The target is the dTTP/UTP pyrophosphatase of Alkaliphilus metalliredigens: MERLILASNSPRRKEILQNLHVKFDIIVSDVDEVFNEKDHPAKIVETLAYLKAEDVANRIDRDAIIIGADTIVVKNGIIGKPKNKQDARDILRTLSGDVHEVITGIVVLDTSSGYTVIDHVVTEVYMKKITDEEIERYIATGEPMDKAGAYGIQGRAAVFVEKIVGDYYNVVGLPICKLGEVLHKHFHINLL

The starting binder is a nanobody, numbered sequentially along its chain: QVQLVESGGGLVQAGGSLRLSCAASGFIFRNFAMAWFRRAPGKEREFVAAISGRRGSTYYTDSVKGRFTISRDHAKNTVSLQMNSLRPEDTAVYYCARIFIFGGELEGFPRVYWGQGTRVTVSA

All structures and binding effects described here are computed predictions, not laboratory measurements.

What consequence does mutating the binder's Arg30 to Lys, Ser52 to Thr, Phe102 to Tyr and Arg111 to Glu have for binding? Predicted binding becomes weaker, so the starting design remains the current lead. In that design, Arg30 forms a salt bridge with target Asp61, Ser52 touches target Ser113, Phe102 rests against target Tyr115 and His186, and Arg111 lies on target Tyr50 and Leu51. The variant cannot be placed reliably on the target, so its contacts cannot show which mutation is responsible.

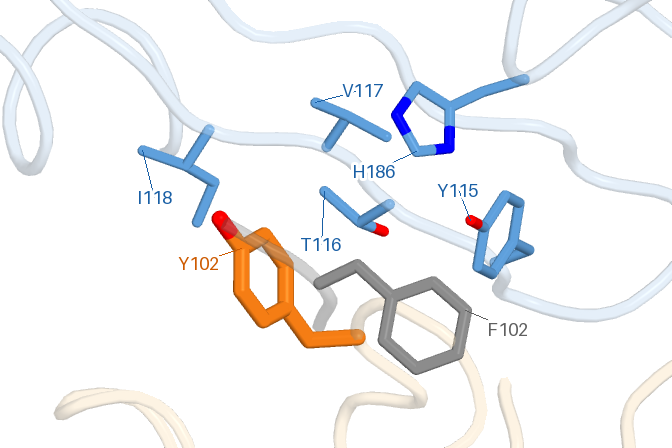
Phe102 to Tyr near target Tyr115 and His186, with the old side chain gray, the new one orange and target residues blue. Here and below, any dashes link polar atoms that lie close in one sampled model; the text follows the consensus of the predictions, so the two can differ.

Is the variant with Phe100 to Ile and Phe102 to Tyr a poorer binder than the current lead? No, it is predicted to be better, and both CDR3 mutations are kept. Phe100 only grazes target Gly114 and Thr116, whereas Ile100 settles against target Tyr50 and Thr116. Tyr102 leaves target Tyr115 and His186 for Glu46 and Ile118, hydrogen bonding to the glutamate. The smaller, branched isoleucine may fit more closely, though neither mutation is tested alone.

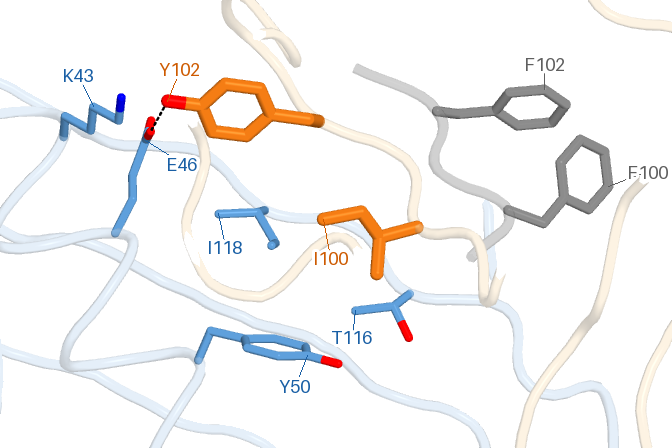
Phe100 to Ile and Phe102 to Tyr near target Glu46, Tyr50, Thr116 and Ile118, with the old binder overlaid on the new pose.

If Gly53 to Ser and Ile101 to Leu are introduced, is binding predicted to drop? No, it is predicted to rise sharply, and this becomes the current lead. In CDR2, Gly53 offers only a backbone hydrogen bond to target Ser113. Ser53 keeps it and adds side-chain hydrogen bonds to the target backbone from Thr111 through Gly114, suggesting that a small hydroxyl suits this loop. In CDR3, Leu101 still touches target Tyr115, while the backbone pairing shifts from target Thr116 and Ile118 to Gly114 and Thr116. Either change could contribute.

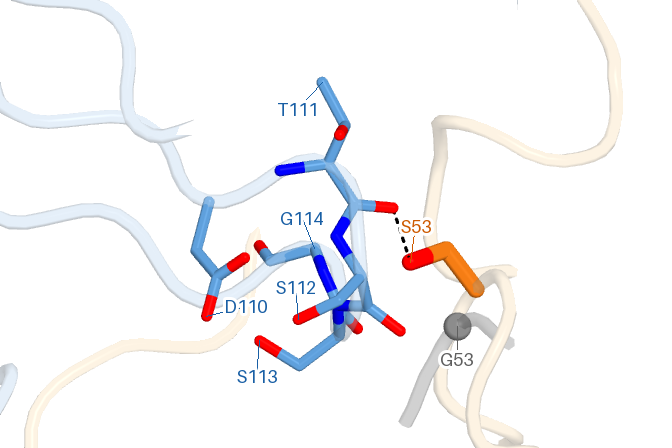
Gly53 to Ser beside target Asp110 through Gly114.

Does the variant with Ser53 to Gly and Tyr102 to Leu lose affinity? Yes, a great deal of predicted affinity is lost, and it is set aside. Without the hydroxyl, position 53 retains only its backbone bond to target Ser113. Leu102 touches target Tyr115 and Thr116 as well as Val117, where Tyr102 now rests in the current lead. The missing serine hydrogen bonds are the likelier cause, although the leucine may share the blame.

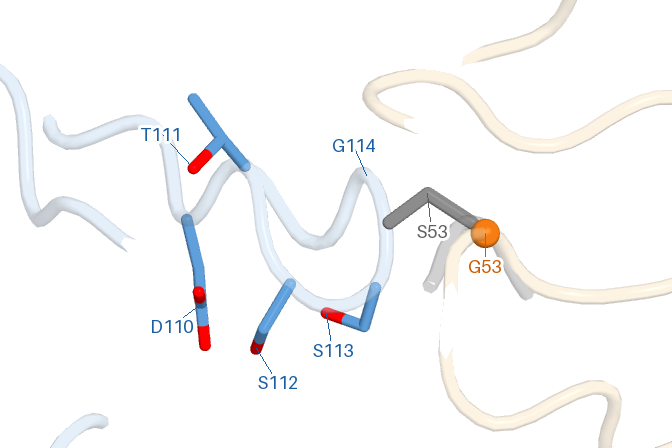
Ser53 to Gly beside target Asp110 through Gly114.

How would you evaluate the effect of Ser52 to Asn, Arg55 to Ser, Gly103 to Phe and Gly104 to Met on affinity? Computed affinity decreases steeply, and none is kept. Ser55 preserves the backbone bond to target Ser112 but loses arginine's side-chain contacts, including a salt bridge to target Asp110. Asn52 still touches target Ser113, Phe103 newly reaches target Val117 and Ile118, and position 104 stays unengaged. Binder Leu101 also loses its backbone pairing, perhaps because replacing flexible glycines with bulky residues reshapes CDR3.

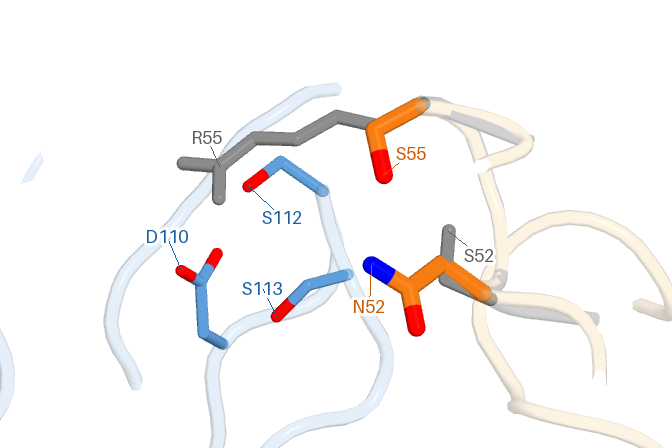
Arg55 to Ser and Ser52 to Asn near target Asp110, Ser112 and Ser113.

How would you describe the impact of Ser52 to Asn and Leu101 to Phe on binding? Negative, according to the prediction, so the current lead stands. Locally, contacts grow: Asn52 adds a hydrogen bond to the backbone of target Ser113, and Phe101 keeps the backbone pairing while also pressing on target Gly114. Elsewhere, hydrogen bonds from binder Ile28 to target Asn58 and from binder Arg55 to target Ser112 disappear. The larger side chains may nudge the binder out of position.

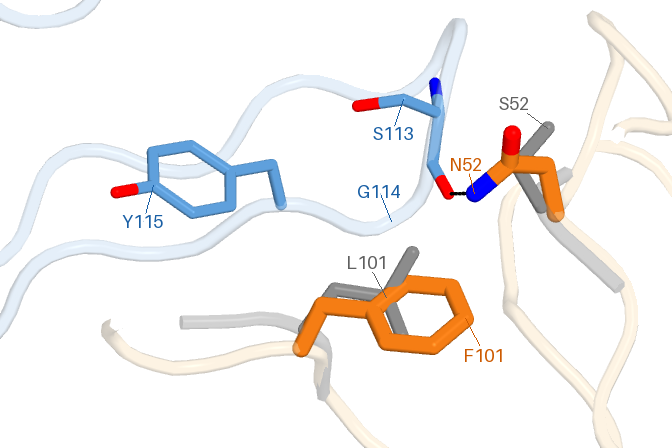
Leu101 to Phe and Ser52 to Asn near target Ser113, Gly114 and Tyr115.

What consequence do Ile28 to Thr, Arg30 to Ser, Arg55 to Gly and Leu101 to Ile have for binding? Modelled binding becomes weaker, and the variant is dropped. In CDR1, Ile28 spans target Asn58 through Asp61, while Thr28 holds only Asn58, and Ser30 gives up the salt bridge to target Asp61. Gly55 loses arginine's whole grip on target Asp110, Ser112 and Ser113, whereas Ile101 behaves like leucine. The cost plausibly arises in CDR1 or CDR2, but this variant cannot separate them.

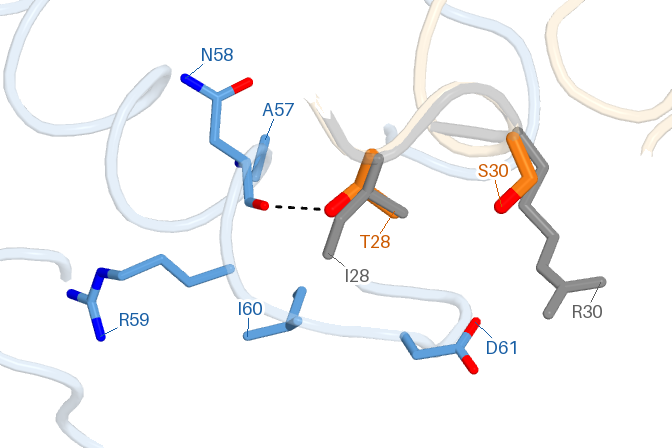
Ile28 to Thr and Arg30 to Ser beside target Ala57 through Asp61.

Is the variant with Ile28 to Thr, Arg30 to Ser, Ser53 to Gly and Ile99 to Val a poorer binder than the current lead? Yes, it is predicted to be far poorer and is discarded. Thr28 hydrogen bonds to target Asn58, Ser30 again loses the salt bridge, and position 99 makes no lasting contact either way. Gly53 forfeits the hydroxyl's bonds to the target loop. Both variants that restore this glycine fare very badly, which points to Ser53 as an anchor.

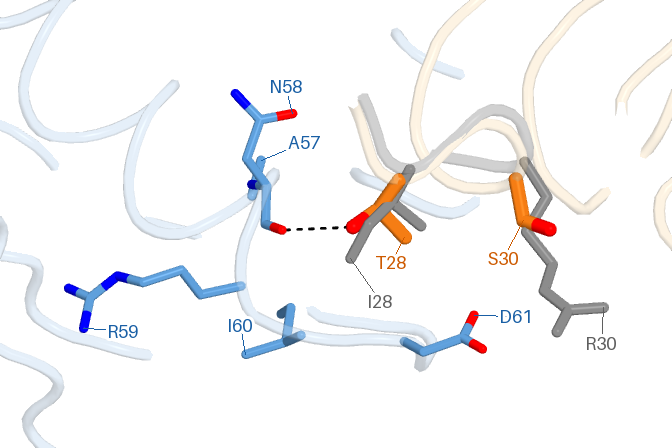
Ile28 to Thr and Arg30 to Ser near target Asn58 and Asp61.

If Arg111 to Asn is introduced, is binding predicted to drop? No, it is predicted to stay about level, and the current lead is unchanged. Either side chain at this CDR3 position leans on target Tyr50, so arginine's charge and length appear to add little.

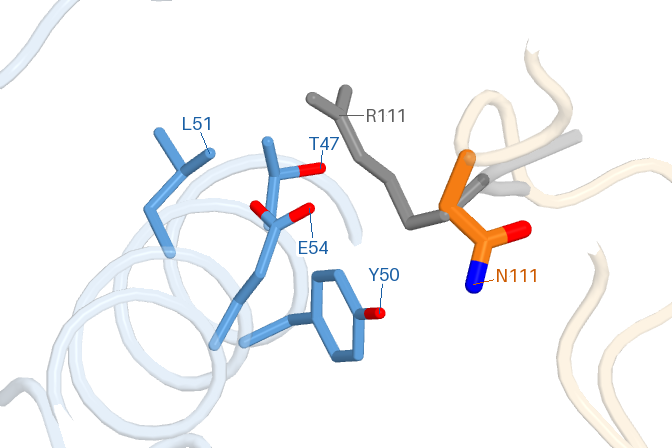
Arg111 to Asn near target Thr47, Tyr50, Leu51 and Glu54.

Does the variant with Ser52 to Leu and Leu101 to Ile lose affinity? Yes, a little predicted affinity is lost, and neither mutation is kept. Leu52 touches target Ser113 as serine does, and Ile101 preserves the backbone pairing and the contact with target Tyr115. The contacts offer no clear explanation for the small decline.

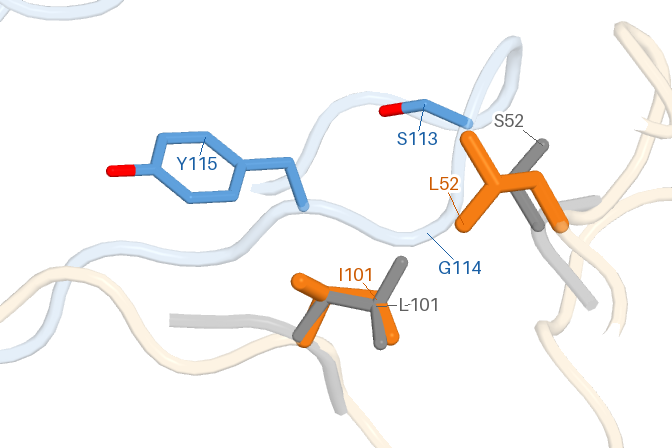
Leu101 to Ile and Ser52 to Leu near target Ser113, Gly114 and Tyr115.

What is the effect of Arg111 to Phe on affinity? Predicted affinity increases, and this variant becomes the current lead. Arginine touches only target Tyr50, whereas phenylalanine also reaches target Thr47 and Ile118, bridging a helix and a strand. As the sole mutation, it earns the credit. An aromatic ring probably covers this largely nonpolar patch better than either arginine or asparagine can.

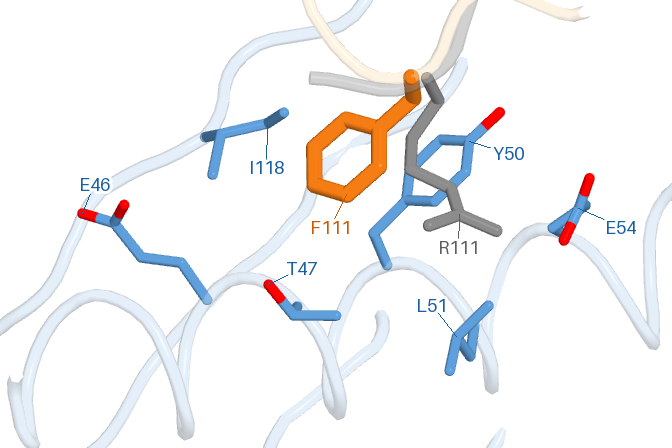
Arg111 to Phe near target Thr47, Tyr50 and Ile118.

How would you describe the impact of Leu101 to Ser on binding? Negligible, the prediction suggests, and leucine stays. Ser101 merely brushes target Tyr115 and loses the backbone hydrogen bonds to target Gly114 and Thr116. New contacts elsewhere, including a hydrogen bond from binder Arg98 to target Tyr50, may compensate. Losing this pairing is therefore unlikely to explain the earlier Phe103 and Met104 variant's steep fall by itself.

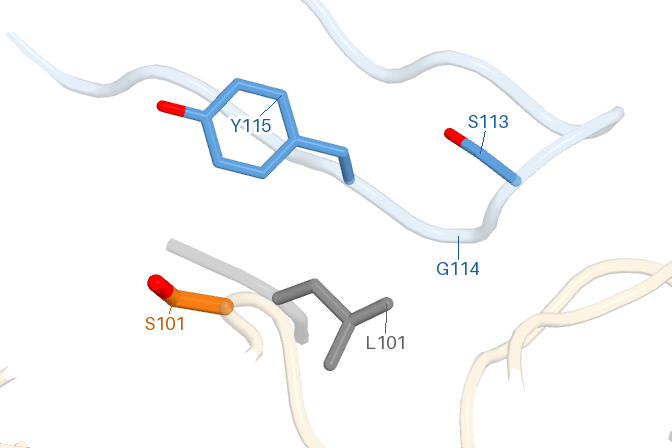
Leu101 to Ser near target Ser113, Gly114 and Tyr115.

What consequence does Ile28 to Thr alone have for binding? Essentially none is predicted, so the current lead stands. Threonine gives up contact with target Arg59, Ile60 and Asp61 but adds a hydrogen bond to the backbone of target Asn58. At this helix end, trading nonpolar bulk for a hydroxyl seems to come out even.

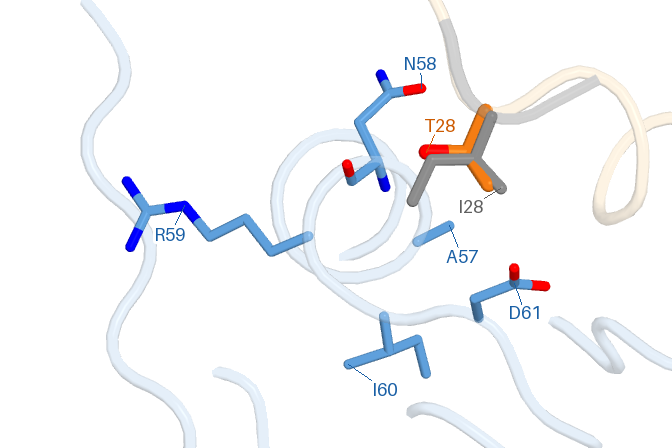
Ile28 to Thr beside target Ala57 through Asp61.

Is the variant with Ile28 to Thr, Arg30 to Ser, Arg55 to Glu and Gly103 to Glu a poorer binder than the current lead? No, it is predicted to be slightly better, and all four mutations are carried forward. Thr28 adds its bond to target Asn58, and Ser30 replaces the salt bridge to target Asp61 with a hydrogen bond. Glu103 makes a backbone hydrogen bond to target Tyr115, which glycine hardly reaches.

Despite its reversed charge, Glu55 keeps arginine's hydrogen bonds and packing with target Ser112. Since serine and glycine at position 55 lose contacts, reach may matter more than charge there, but no single mutation can claim the gain.

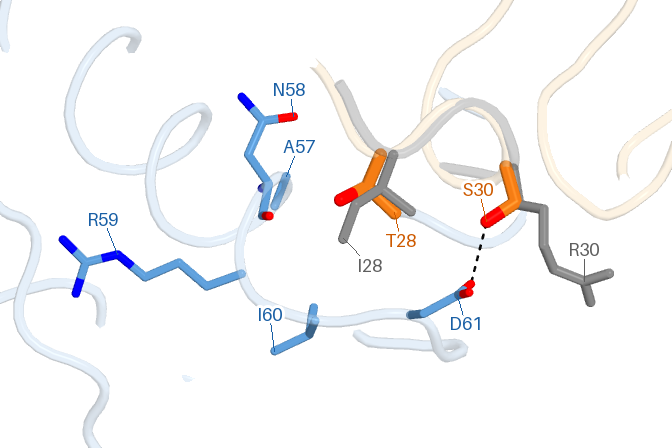
Ile28 to Thr and Arg30 to Ser alongside target Asn58 and Asp61.

If Glu103 to Asn is introduced, is binding predicted to drop? No, it is predicted to hold roughly steady, and glutamate stays. Asn103 loses the bond to target Tyr115 and only skims that residue and target His186. Neither the bond nor the negative charge appears essential.

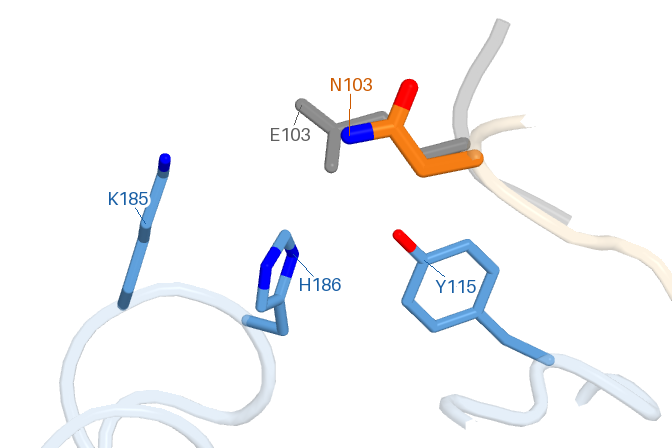
Glu103 to Asn near target Tyr115, Lys185 and His186.

Does the variant with Glu107 to Leu and Phe109 to Ser lose affinity? No, computed affinity is about preserved, and the current lead remains. Neither CDR3 position holds on to the target before or after. Phe109 lies against target Thr47, Tyr50 and Ile118 in the starting design, but binder Phe111 now occupies that patch, which probably explains why Phe109 is dispensable.

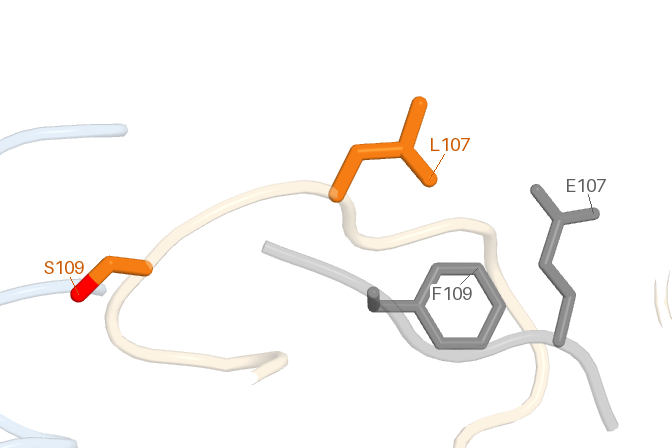
Phe109 to Ser and Glu107 to Leu, with the old binder overlaid on the new pose and no target residue near enough to draw.

How would you evaluate the effect of Gly108 to Asp and Val112 to His on affinity? There is no discernible effect on predicted affinity, and neither is adopted. Old and new residues alike lack stable target contacts, so these CDR3 positions seem to tolerate quite different chemistry.

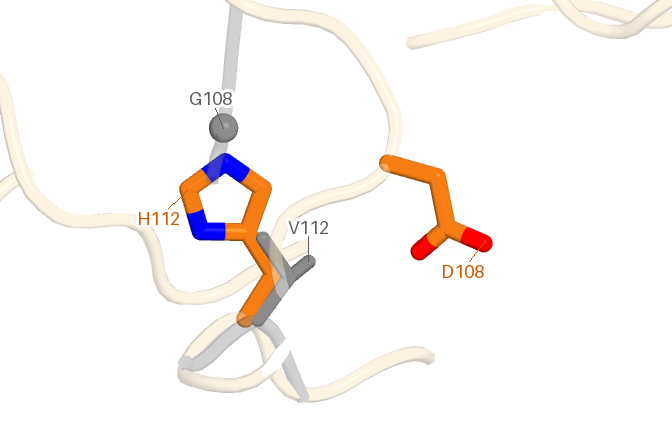
Gly108 to Asp and Val112 to His, with the old binder overlaid on the new pose and no target residue near enough to draw.

The best design overall combines Ile28 to Thr, Arg30 to Ser, Gly53 to Ser, Arg55 to Glu, Phe100 to Ile, Ile101 to Leu, Phe102 to Tyr, Gly103 to Glu and Arg111 to Phe. Its interface is modelled with confidence, and it is predicted to bind far better than the starting design.

Its sequence is: QVQLVESGGGLVQAGGSLRLSCAASGFTFSNFAMAWFRRAPGKEREFVAAISSREGSTYYTDSVKGRFTISRDHAKNTVSLQMNSLRPEDTAVYYCARIILYEGELEGFPFVYWGQGTRVTVSA

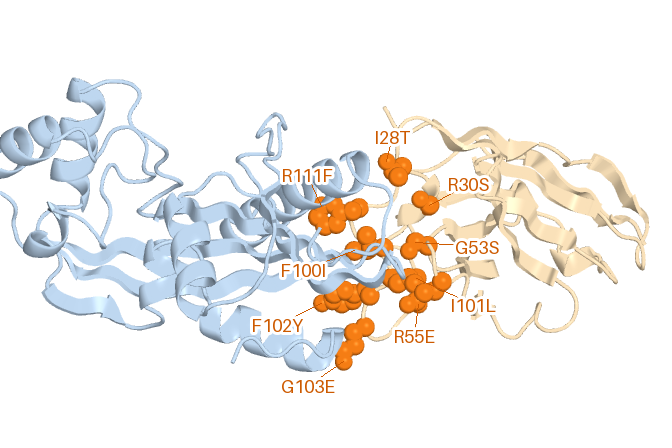
The whole final complex, with the target pale blue, the binder pale orange and side chains that differ from the start as orange spheres.

Against this target, the predictions favor a polar grip on the loop around Ser112 and Ser113, together with nonpolar packing around Tyr50. For the loop, they favor serine at binder position 53 to hydrogen bond with the target backbone, a small residue at 52, and a long polar side chain of either charge at 55. For the patch formed by target Thr47, Tyr50, Thr116 and Ile118, they favor phenylalanine at binder position 111 and isoleucine at 100, the latter tested only together with Tyr102.

Several binder residues that are never mutated also support the modelled interface. Arg54 forms salt bridges with target Asp61 and Asp63, Arg98 and Tyr113 engage target Glu54, and Asn31 and Phe32 hold the region around target Ala57. Binder positions 28, 101 and 103 allow some variation, and the mutations tried at 107 to 109 and 112 change little. The predictions argue most clearly against glycine at 53. On the weaker evidence of other combined mutations, they also discourage enlarging 52, shortening 55, and placing bulky hydrophobic residues at both 103 and 104.